The target is an ester cyclase from the Terrabacteria group.

Target sequence: MPDTELERNKAVVRRMVDEVLNEGRLDAIDELYAPALAAGARRWIAPFRASFPDMHMDVVDLIAEGDKVVGRFTCSGTHLGEWLRDAPTGRRFEKVDEVYIFRLRAGRIIHAWGIEDTLGRLEQLGLR

Starting nanobody, numbered sequentially along the chain: QVQLVESGGGLVQAGDSLRLSCAASGLTGTITVVGWFRQAPGREREFVASINIDTGTTYGTDSVKGRFAISRDNAKNTMYLQMNSLKPEDTAVYYCAAVIKRLRGINTLYWGQGTQVTVSS

Computed backbone of the complex, before any changes:
């Protein structure tokens, strides 16, 4: 029985990756995030997708415990818009590591913290 | 299935203008971004310009800024690169690329076959 909540929480994070990040369904943010966080999530995700419109996030690991889900991801994309004040290079980055810890309540994300290998992405784009 | 076909290349004199076209067919979704790239012999392909279809925002690399303009004909699924004040350094094969957003599945970057632009002095 407790494990079904853990699986439901992992499913929410997987939907966020598949629908919001990979398919660009930004309206799904309102389904997957608590209302207090939805605008903030959109402000972070939409510009990244504008910079890398073919971005794809792969789920490597999902680990759930309590009200938290830890995800290990890799991200790939093509630099076709401005990112970190750098004009698009047209170069591609592949399999850049990202780790996030999500906290969930009532089937919605209420907090997210993460680290991304930004130096690795910059190096692959020829911006380092 | 998805195909991008460039046209409008040719041999011109320095200072001339050309308009390249990129026609899309076989679309399984909507075009969200179009980019133009070029490759001169013995060099790596380089970014030239792009347009985000949703926002209308355009970008251009420094060497073409103010001379090249990217535009779109929504009715025809055709994108254009207007190239003015051409220089011999602009000689290259020009490729269009487009990101296609599908209802289901990942956004995919597709490439055209290329069209030759040769600028003589």
């Amino acid at each position: 029985m407790p494990d079904t909540e853990l699986e439901r929480n992992k499913a929410v994070v997987r939907r966020m990756v598949d629908e919001v990040l990979n398919e660009g369904r930004l309206d799904a943010i309102d389904e997957l995030y608590a209302p207090a966080l939805a605008a903030g999530a959109r402000r972070w995700i939409a510009p990244f997708r504008a910079s890398f419109p073919d971005m794809h996030m792969d789920v490597v690991d999902l680990i759930a415990e309590g009200d938290k889900v830890v995800g290990r991801f890799t991200c790939s994309g093509t630099h076709l818009g401005e990112w970190l004040r750098d004009a698009p290079t047209g170069r591609r980055f592949e399999k850049v590591d990202e780790v996030y810890i999500f906290r969930l309540r009532a089937g919605r994300i209420i907090h997210a913290w993460g680290i991304e290998d930004t130096l690795g992405r910059l190096e692959q784009l020829g911006l380092r | 299935q998805v195909q991008l076909v460039e046209s409008g290349g040719g041999l011109v004199q320095a200072g001339d203008s050309l308009r390249l076209s990129c026609a899309a067919s076989g679309l399984t979704g909507t075009i969200t971004v179009v980019g133009w790239f070029r490759q001169a012999p013995g060099r790596e392909r380089e970014f030239v310009a792009s347009i985000n279809i949703d926002t209308g925002t355009t970008y251009g690399t420094d060497s073409v800024k103010g001379r090249f303009a990217i535009s779109r004909d929504n009715a025809k699924n055709t994108m254009y690169l207007q190239m003015n004040s051409l220089k011999p350094e602009d000689t290259a094969v020009y490729y269009c690329a487009a990101v296609i957003k599908r209802l289901r599945g990942i956004n995919t970057l597709y490439w055209g076959q290329g069209t030759q632009v040769t600028v003589s002095s």

Every structure and effect on binding described here is a computational prediction, not a measurement.

## Mutant 1

Val33His/Asn52Arg/Gly105Asp/Asn107Leu is made on the starting nanobody, our first baseline. Binder Val33, in CDR1, rests on target Pro53 and Leu80, and Asn52, in CDR2, grazes target Ala50. In CDR3, Gly105 brushes target Asn22 and Glu23, while Asn107 hydrogen-bonds to the Pro53 backbone.

Predicted affinity falls sharply. No reliable binding arrangement emerges, so contacts cannot tell us which substitution is responsible.

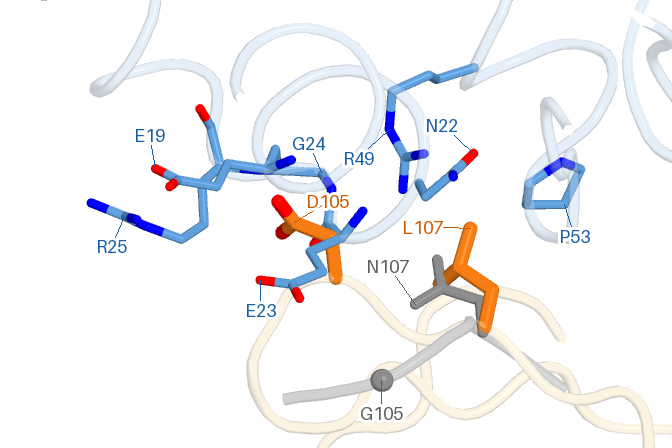
Asn107Leu and Gly105Asp overlaid on the baseline pose near target Asn22, Glu23 and Pro53, with old side chains gray, new ones orange and target residues blue. These views use one predicted model apiece and draw its polar contacts as dashes; the description keeps to bonds found in a majority of the models.

## Mutant 2

Val33Tyr/Asn107Ser enlarges the binder residue lying on target Pro53 and Leu80, and shortens the one bonded to the Pro53 backbone.

The mutant is predicted to bind better and becomes the baseline. Tyr33 keeps valine's contacts and hydrogen-bonds to the Leu80 backbone, which binder Ser50 no longer does. Ser107 only skims the target, while binder Lys101 gains contact with target Glu23, and binder Leu109 with Leu80. Tyrosine plausibly suits this patch because its ring covers nonpolar side chains while its hydroxyl reaches the backbone, though neither substitution is tested alone.

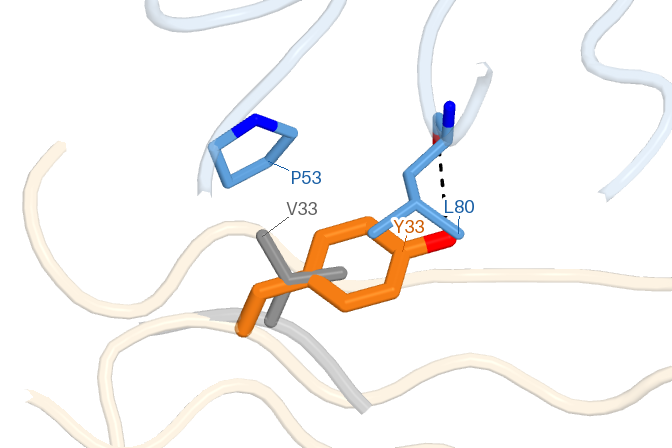
Val33Tyr beside target Pro53 and Leu80.

## Mutant 3

Ser107Asp/Leu109Ile alters CDR3, where Ser107 lightly touches target Pro53 and Asp54, and Leu109 lies against target Thr78 and Leu80.

The pair is predicted to be very damaging. Ile109 keeps leucine's partners and Asp107 forms a salt bridge with target Arg49, but binder Lys101 loses its packing against Glu23. Repulsion from the target's nearby Asp54 and Glu23 may outweigh the new salt bridge.

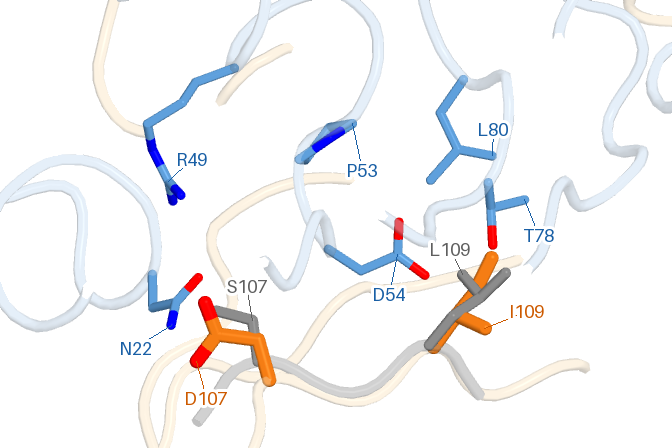
Ser107Asp and Leu109Ile with target Arg49, Asp54, Thr78 and Leu80.

## Mutant 4

Ser107Tyr/Leu109Ile replaces the same serine beside target Pro53 and Asp54, and the same leucine on Thr78 and Leu80.

The changes are predicted to be tolerated without clear gain, so the baseline stands. Tyr107 lies against target Glu23, Arg49 and Asp54, hydrogen-bonding to Arg49 and the Glu23 backbone. Only position 107 distinguishes this mutant from the previous one, so tyrosine is strongly preferred to aspartate here, probably because it engages Arg49 without adding negative charge.

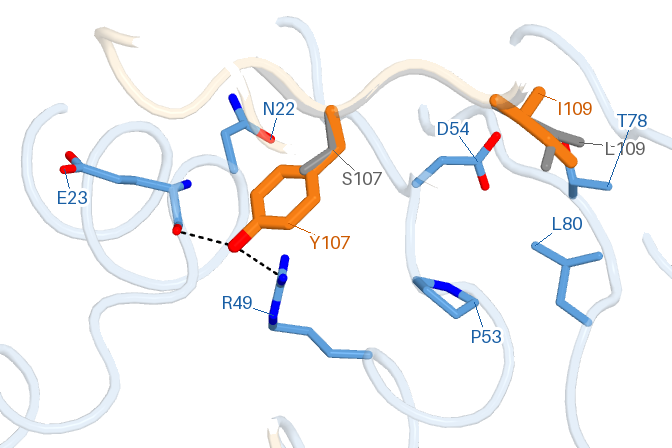
Ser107Tyr and Leu109Ile with target Glu23, Arg49, Asp54 and Thr78.

## Mutant 5

In Tyr33His/Leu109Ile, the outgoing tyrosine covers target Pro53 and Leu80 and bonds to the latter's backbone. The leucine contacts target Thr78 and Leu80.

Predicted affinity drops steeply. His33 retains only Pro53, and Ile109 sits on target Asp54 and Thr78, so both lose their packing against Leu80. Since Ile109 is tolerated in mutant 4, the smaller, more polar histidine is the likelier cause.

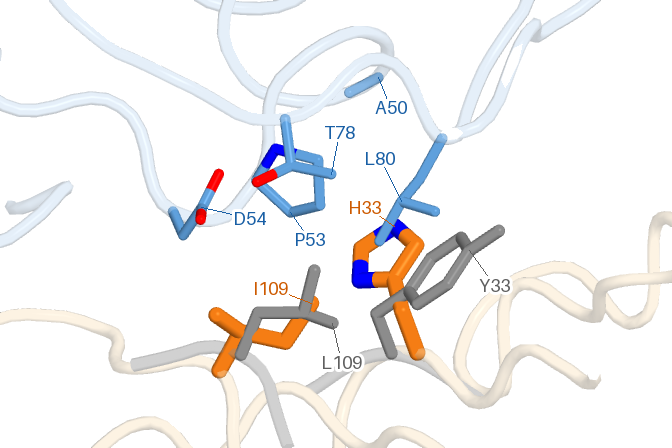
Tyr33His and Leu109Ile near target Pro53, Asp54, Thr78 and Leu80.

## Mutant 6

Tyr33Val/Gly105Tyr restores the starting residue over target Pro53 and Leu80, and puts a ring where glycine grazes target Asn22 and Glu23.

This mutant is predicted to bind much worse. The nanobody shifts, breaking a salt bridge between its framework Glu44 and target Arg91. Val33 hardly reaches Leu80, and Tyr105 only brushes Glu23, apparently too little to replace the ring and hydrogen bond lost at 33.

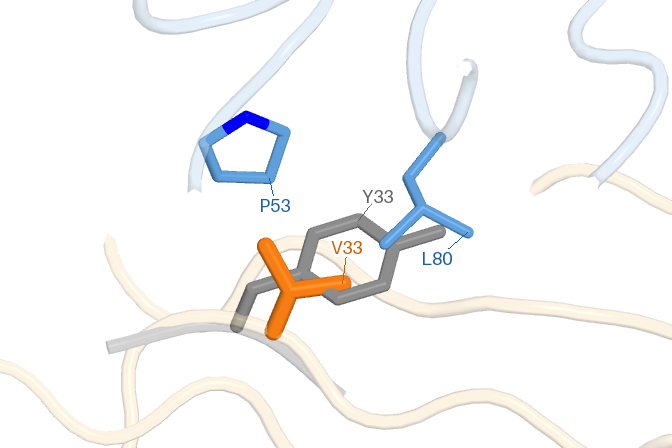
Tyr33Val beside target Pro53 and Leu80.

## Mutant 7

Asn52Ala/Arg104Ser/Ile106Lys/Ser107Asn changes loosely engaged CDR2 and CDR3 residues. Asn52 skims target Ala50, Arg104 target Glu23, and Ser107 target Pro53 and Asp54, while Ile106 has no lasting contact.

Predicted affinity rises, and all four substitutions enter the baseline. The restored Asn107 now hydrogen-bonds to the backbone of target Asn22. Ser104 still just reaches Glu23, and Ala52 and Lys106 lack stable partners. The new bond is a plausible explanation, but its contribution is not isolated.

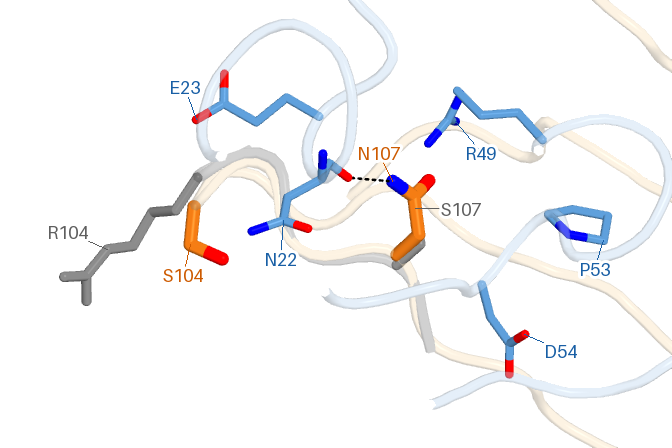
Ser107Asn and Arg104Ser near target Asn22, Glu23 and Pro53.

## Mutant 8

Lys101Pro/Ser104Thr concerns CDR3 residues facing target Glu23. Lys101 lies against it and hydrogen-bonds to its backbone, whereas Ser104 makes only glancing contact.

The result is predicted to bind worse. Neither new residue holds a contact with the target. Proline cannot donate a hydrogen bond and restricts the loop's shape, either of which could explain the loss.

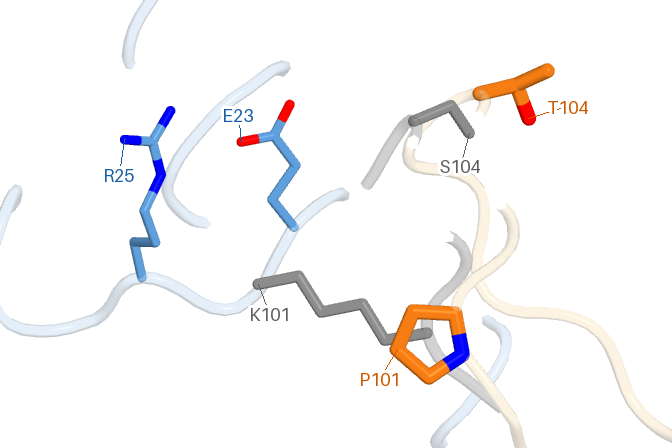
Lys101Pro and Ser104Thr near target Glu23 and Arg25.

## Mutant 9

Val99Tyr/Gly105Ala adds bulk to CDR3, where Val99 sits against target Pro53 and Asp54, and Gly105 brushes target Asn22 and Glu23.

Predicted affinity falls a long way, and the nanobody cannot be placed with confidence. Tyrosine may be too large for valine's space, but there are no dependable contacts to confirm this.

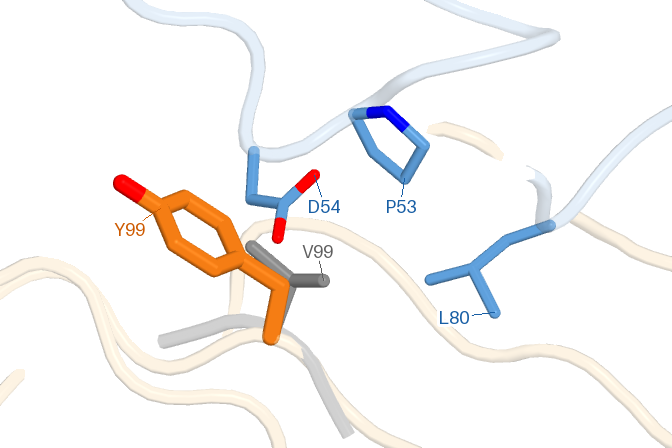
Val99Tyr with target Pro53, Asp54 and Leu80.

## Mutant 10

Tyr33Leu/Tyr59Leu/Ser104Ala/Leu109Arg spans all three CDRs. Tyr33 covers target Pro53 and Leu80, and Tyr59 lies on target Glu82 and Pro88. Ser104 grazes target Glu23, and Leu109 contacts target Asp54, Thr78 and Leu80.

The combination is predicted to be severely damaging, with no trustworthy model of the complex. Removing aromatic rings while bringing a charge toward nonpolar Leu80 could be costly, but individual effects cannot be separated.

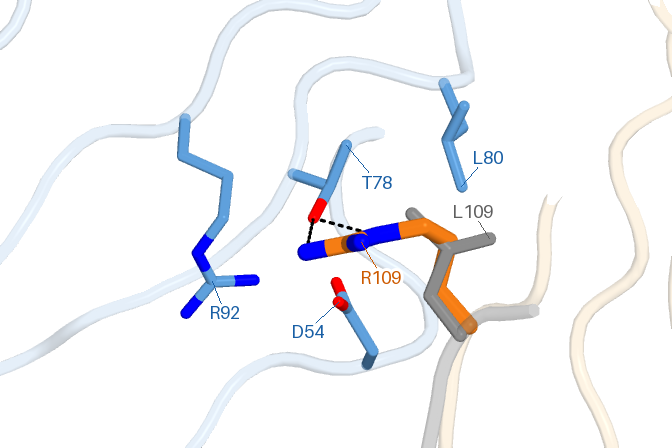
Leu109Arg with target Asp54, Thr78, Leu80 and Arg92.

## Mutant 11

Tyr33Val/Gly56Asp/Lys106Ile/Asn107Gly replaces residues bonded to the target backbone, Tyr33 at Leu80 and Asn107 at Asn22. Binder Gly56, in CDR2, and Lys106 have no regular partners.

Predicted affinity is far below the baseline's. The binding arrangement is uncertain, so loss of those hydrogen bonds is only a possible reason.

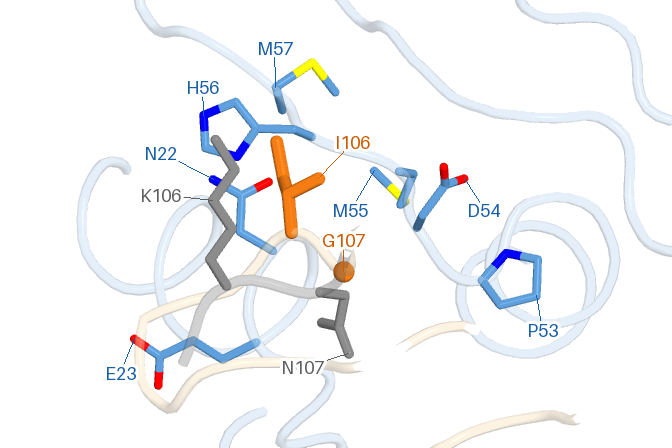
Asn107Gly and Lys106Ile overlaid on the baseline pose near target Asn22, Asp54 and His56.

## Mutant 12

Tyr33Leu/Ser104Ile puts aliphatic side chains in place of the tyrosine on target Pro53 and Leu80 and the serine skimming target Glu23.

This mutant is predicted to bind far worse. Leu33 still contacts Pro53 and Leu80 but lacks the hydrogen bond. Binder Glu44 also loses its salt bridge, Lys101 its packing and Asn107 its bond to target Asn22. Nonpolar contact alone seems insufficient at 33, where tyrosine may help position the rest of the interface.

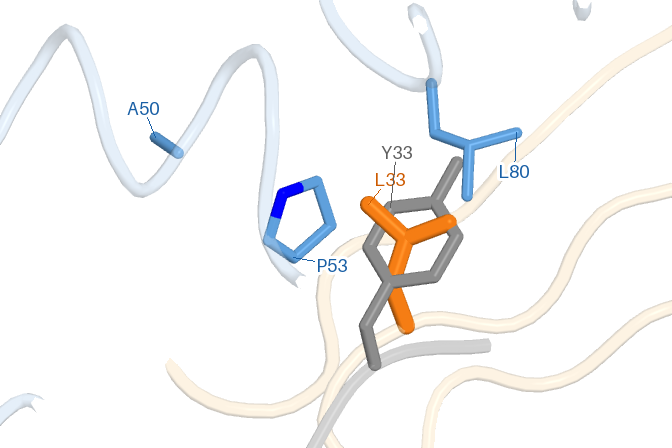
Tyr33Leu with target Ala50, Pro53 and Leu80.

## Mutant 13

Thr30Ile/Tyr33Val/Ile53Val/Gly56Asp alters the binder's CDR1 and CDR2. Of the outgoing residues, only Tyr33 consistently touches the target, at Pro53 and Leu80.

Predicted affinity falls heavily. Val33 keeps only Pro53, and binder Leu109 also loses Leu80. The other new residues make no stable contact, which points to the missing tyrosine as the probable cause.

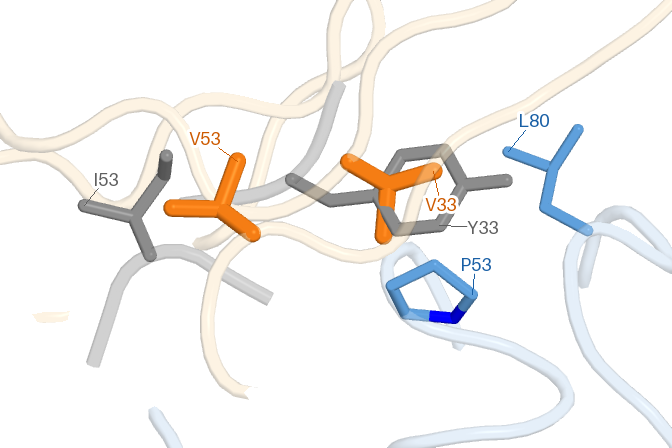
Binder Tyr33Val and Ile53Val with target Pro53 and Leu80.

## Mutant 14

Ser104Tyr/Gly105Val/Asn107Ser/Leu109Phe reworks CDR3. Ser104 and Gly105 lie at the edge of target Glu23, Asn107 bonds to the target's Asn22 backbone, and Leu109 rests on target Asp54, Thr78 and Leu80.

The set is predicted to be damaging. Ser107 trades the hydrogen bond for contact with Asp54, Phe109 loses Asp54, and Tyr104 and Val105 remain peripheral. These losses may outweigh a new salt bridge from binder Lys101 to Glu23 and new contact between binder Lys106 and target His56.

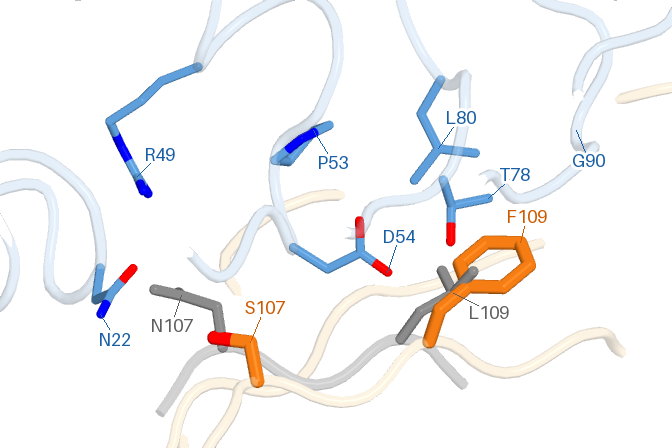
Leu109Phe and Asn107Ser with target Asn22, Asp54, Thr78 and Leu80.

## Mutant 15

Tyr59His/Asn107His replaces the CDR2 tyrosine on target Glu82 and Pro88, and the CDR3 asparagine bonded to the target's Asn22 backbone.

The pair is predicted to be advantageous and is carried forward. His107 keeps the Asn22 bond, adds one to target Arg49 and lies against target Glu23 and Asp54. His59 has no persistent contact. The gain probably comes from His107, whose ring can both donate and accept hydrogen bonds, although the substitutions are not tested separately.

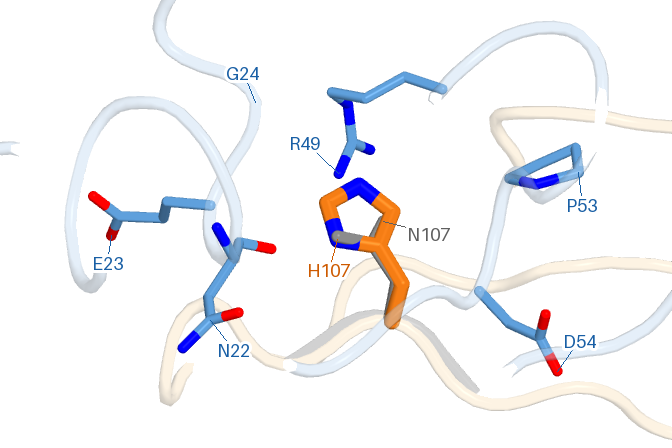
Asn107His among target Asn22, Glu23, Arg49 and Asp54.

## What the predictions favor

Mutant 15 is the best design overall and is predicted to bind far better than the start. It carries Val33Tyr/Asn52Ala/Tyr59His/Arg104Ser/Ile106Lys/Asn107His.

Final sequence: QVQLVESGGGLVQAGDSLRLSCAASGLTGTITYVGWFRQAPGREREFVASIAIDTGTTHGTDSVKGRFAISRDNAKNTMYLQMNSLKPEDTAVYYCAAVIKRLSGKHTLYWGQGTQVTVSS

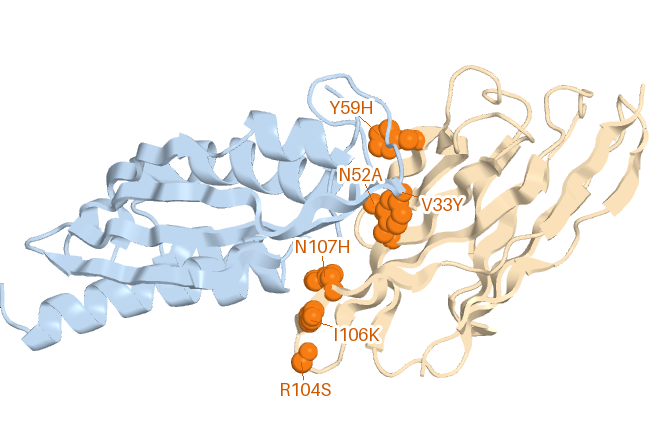
The final complex, with the target pale blue, the binder pale orange and side chains that differ from the start as orange spheres.

The predictions favor a binder that covers target Pro53 and Leu80 and hydrogen-bonds to exposed target backbone. Tyrosine at binder position 33 does both. Every mutant replacing it with histidine, valine or leucine fares much worse, though each also carries other substitutions. Binder Val99 and Leu109 add aliphatic packing nearby, while framework Phe37, Arg45, Phe47 and Trp111 meet the target around Pro88 and Gly90.

At the polar patch of target Asn22, Glu23, Arg49 and Asp54, the favored design keeps binder Lys101 and uses histidine at 107 to combine packing with hydrogen bonds. Binder positions 52, 59 and 104 to 106 contribute little direct contact in this design.

The predictions argue against aspartate at 107 and, less directly, proline at 101, a bulky ring at 99 or arginine at 109. They also caution against judging a substitution by a new salt bridge without considering the neighboring charges and the contacts given up.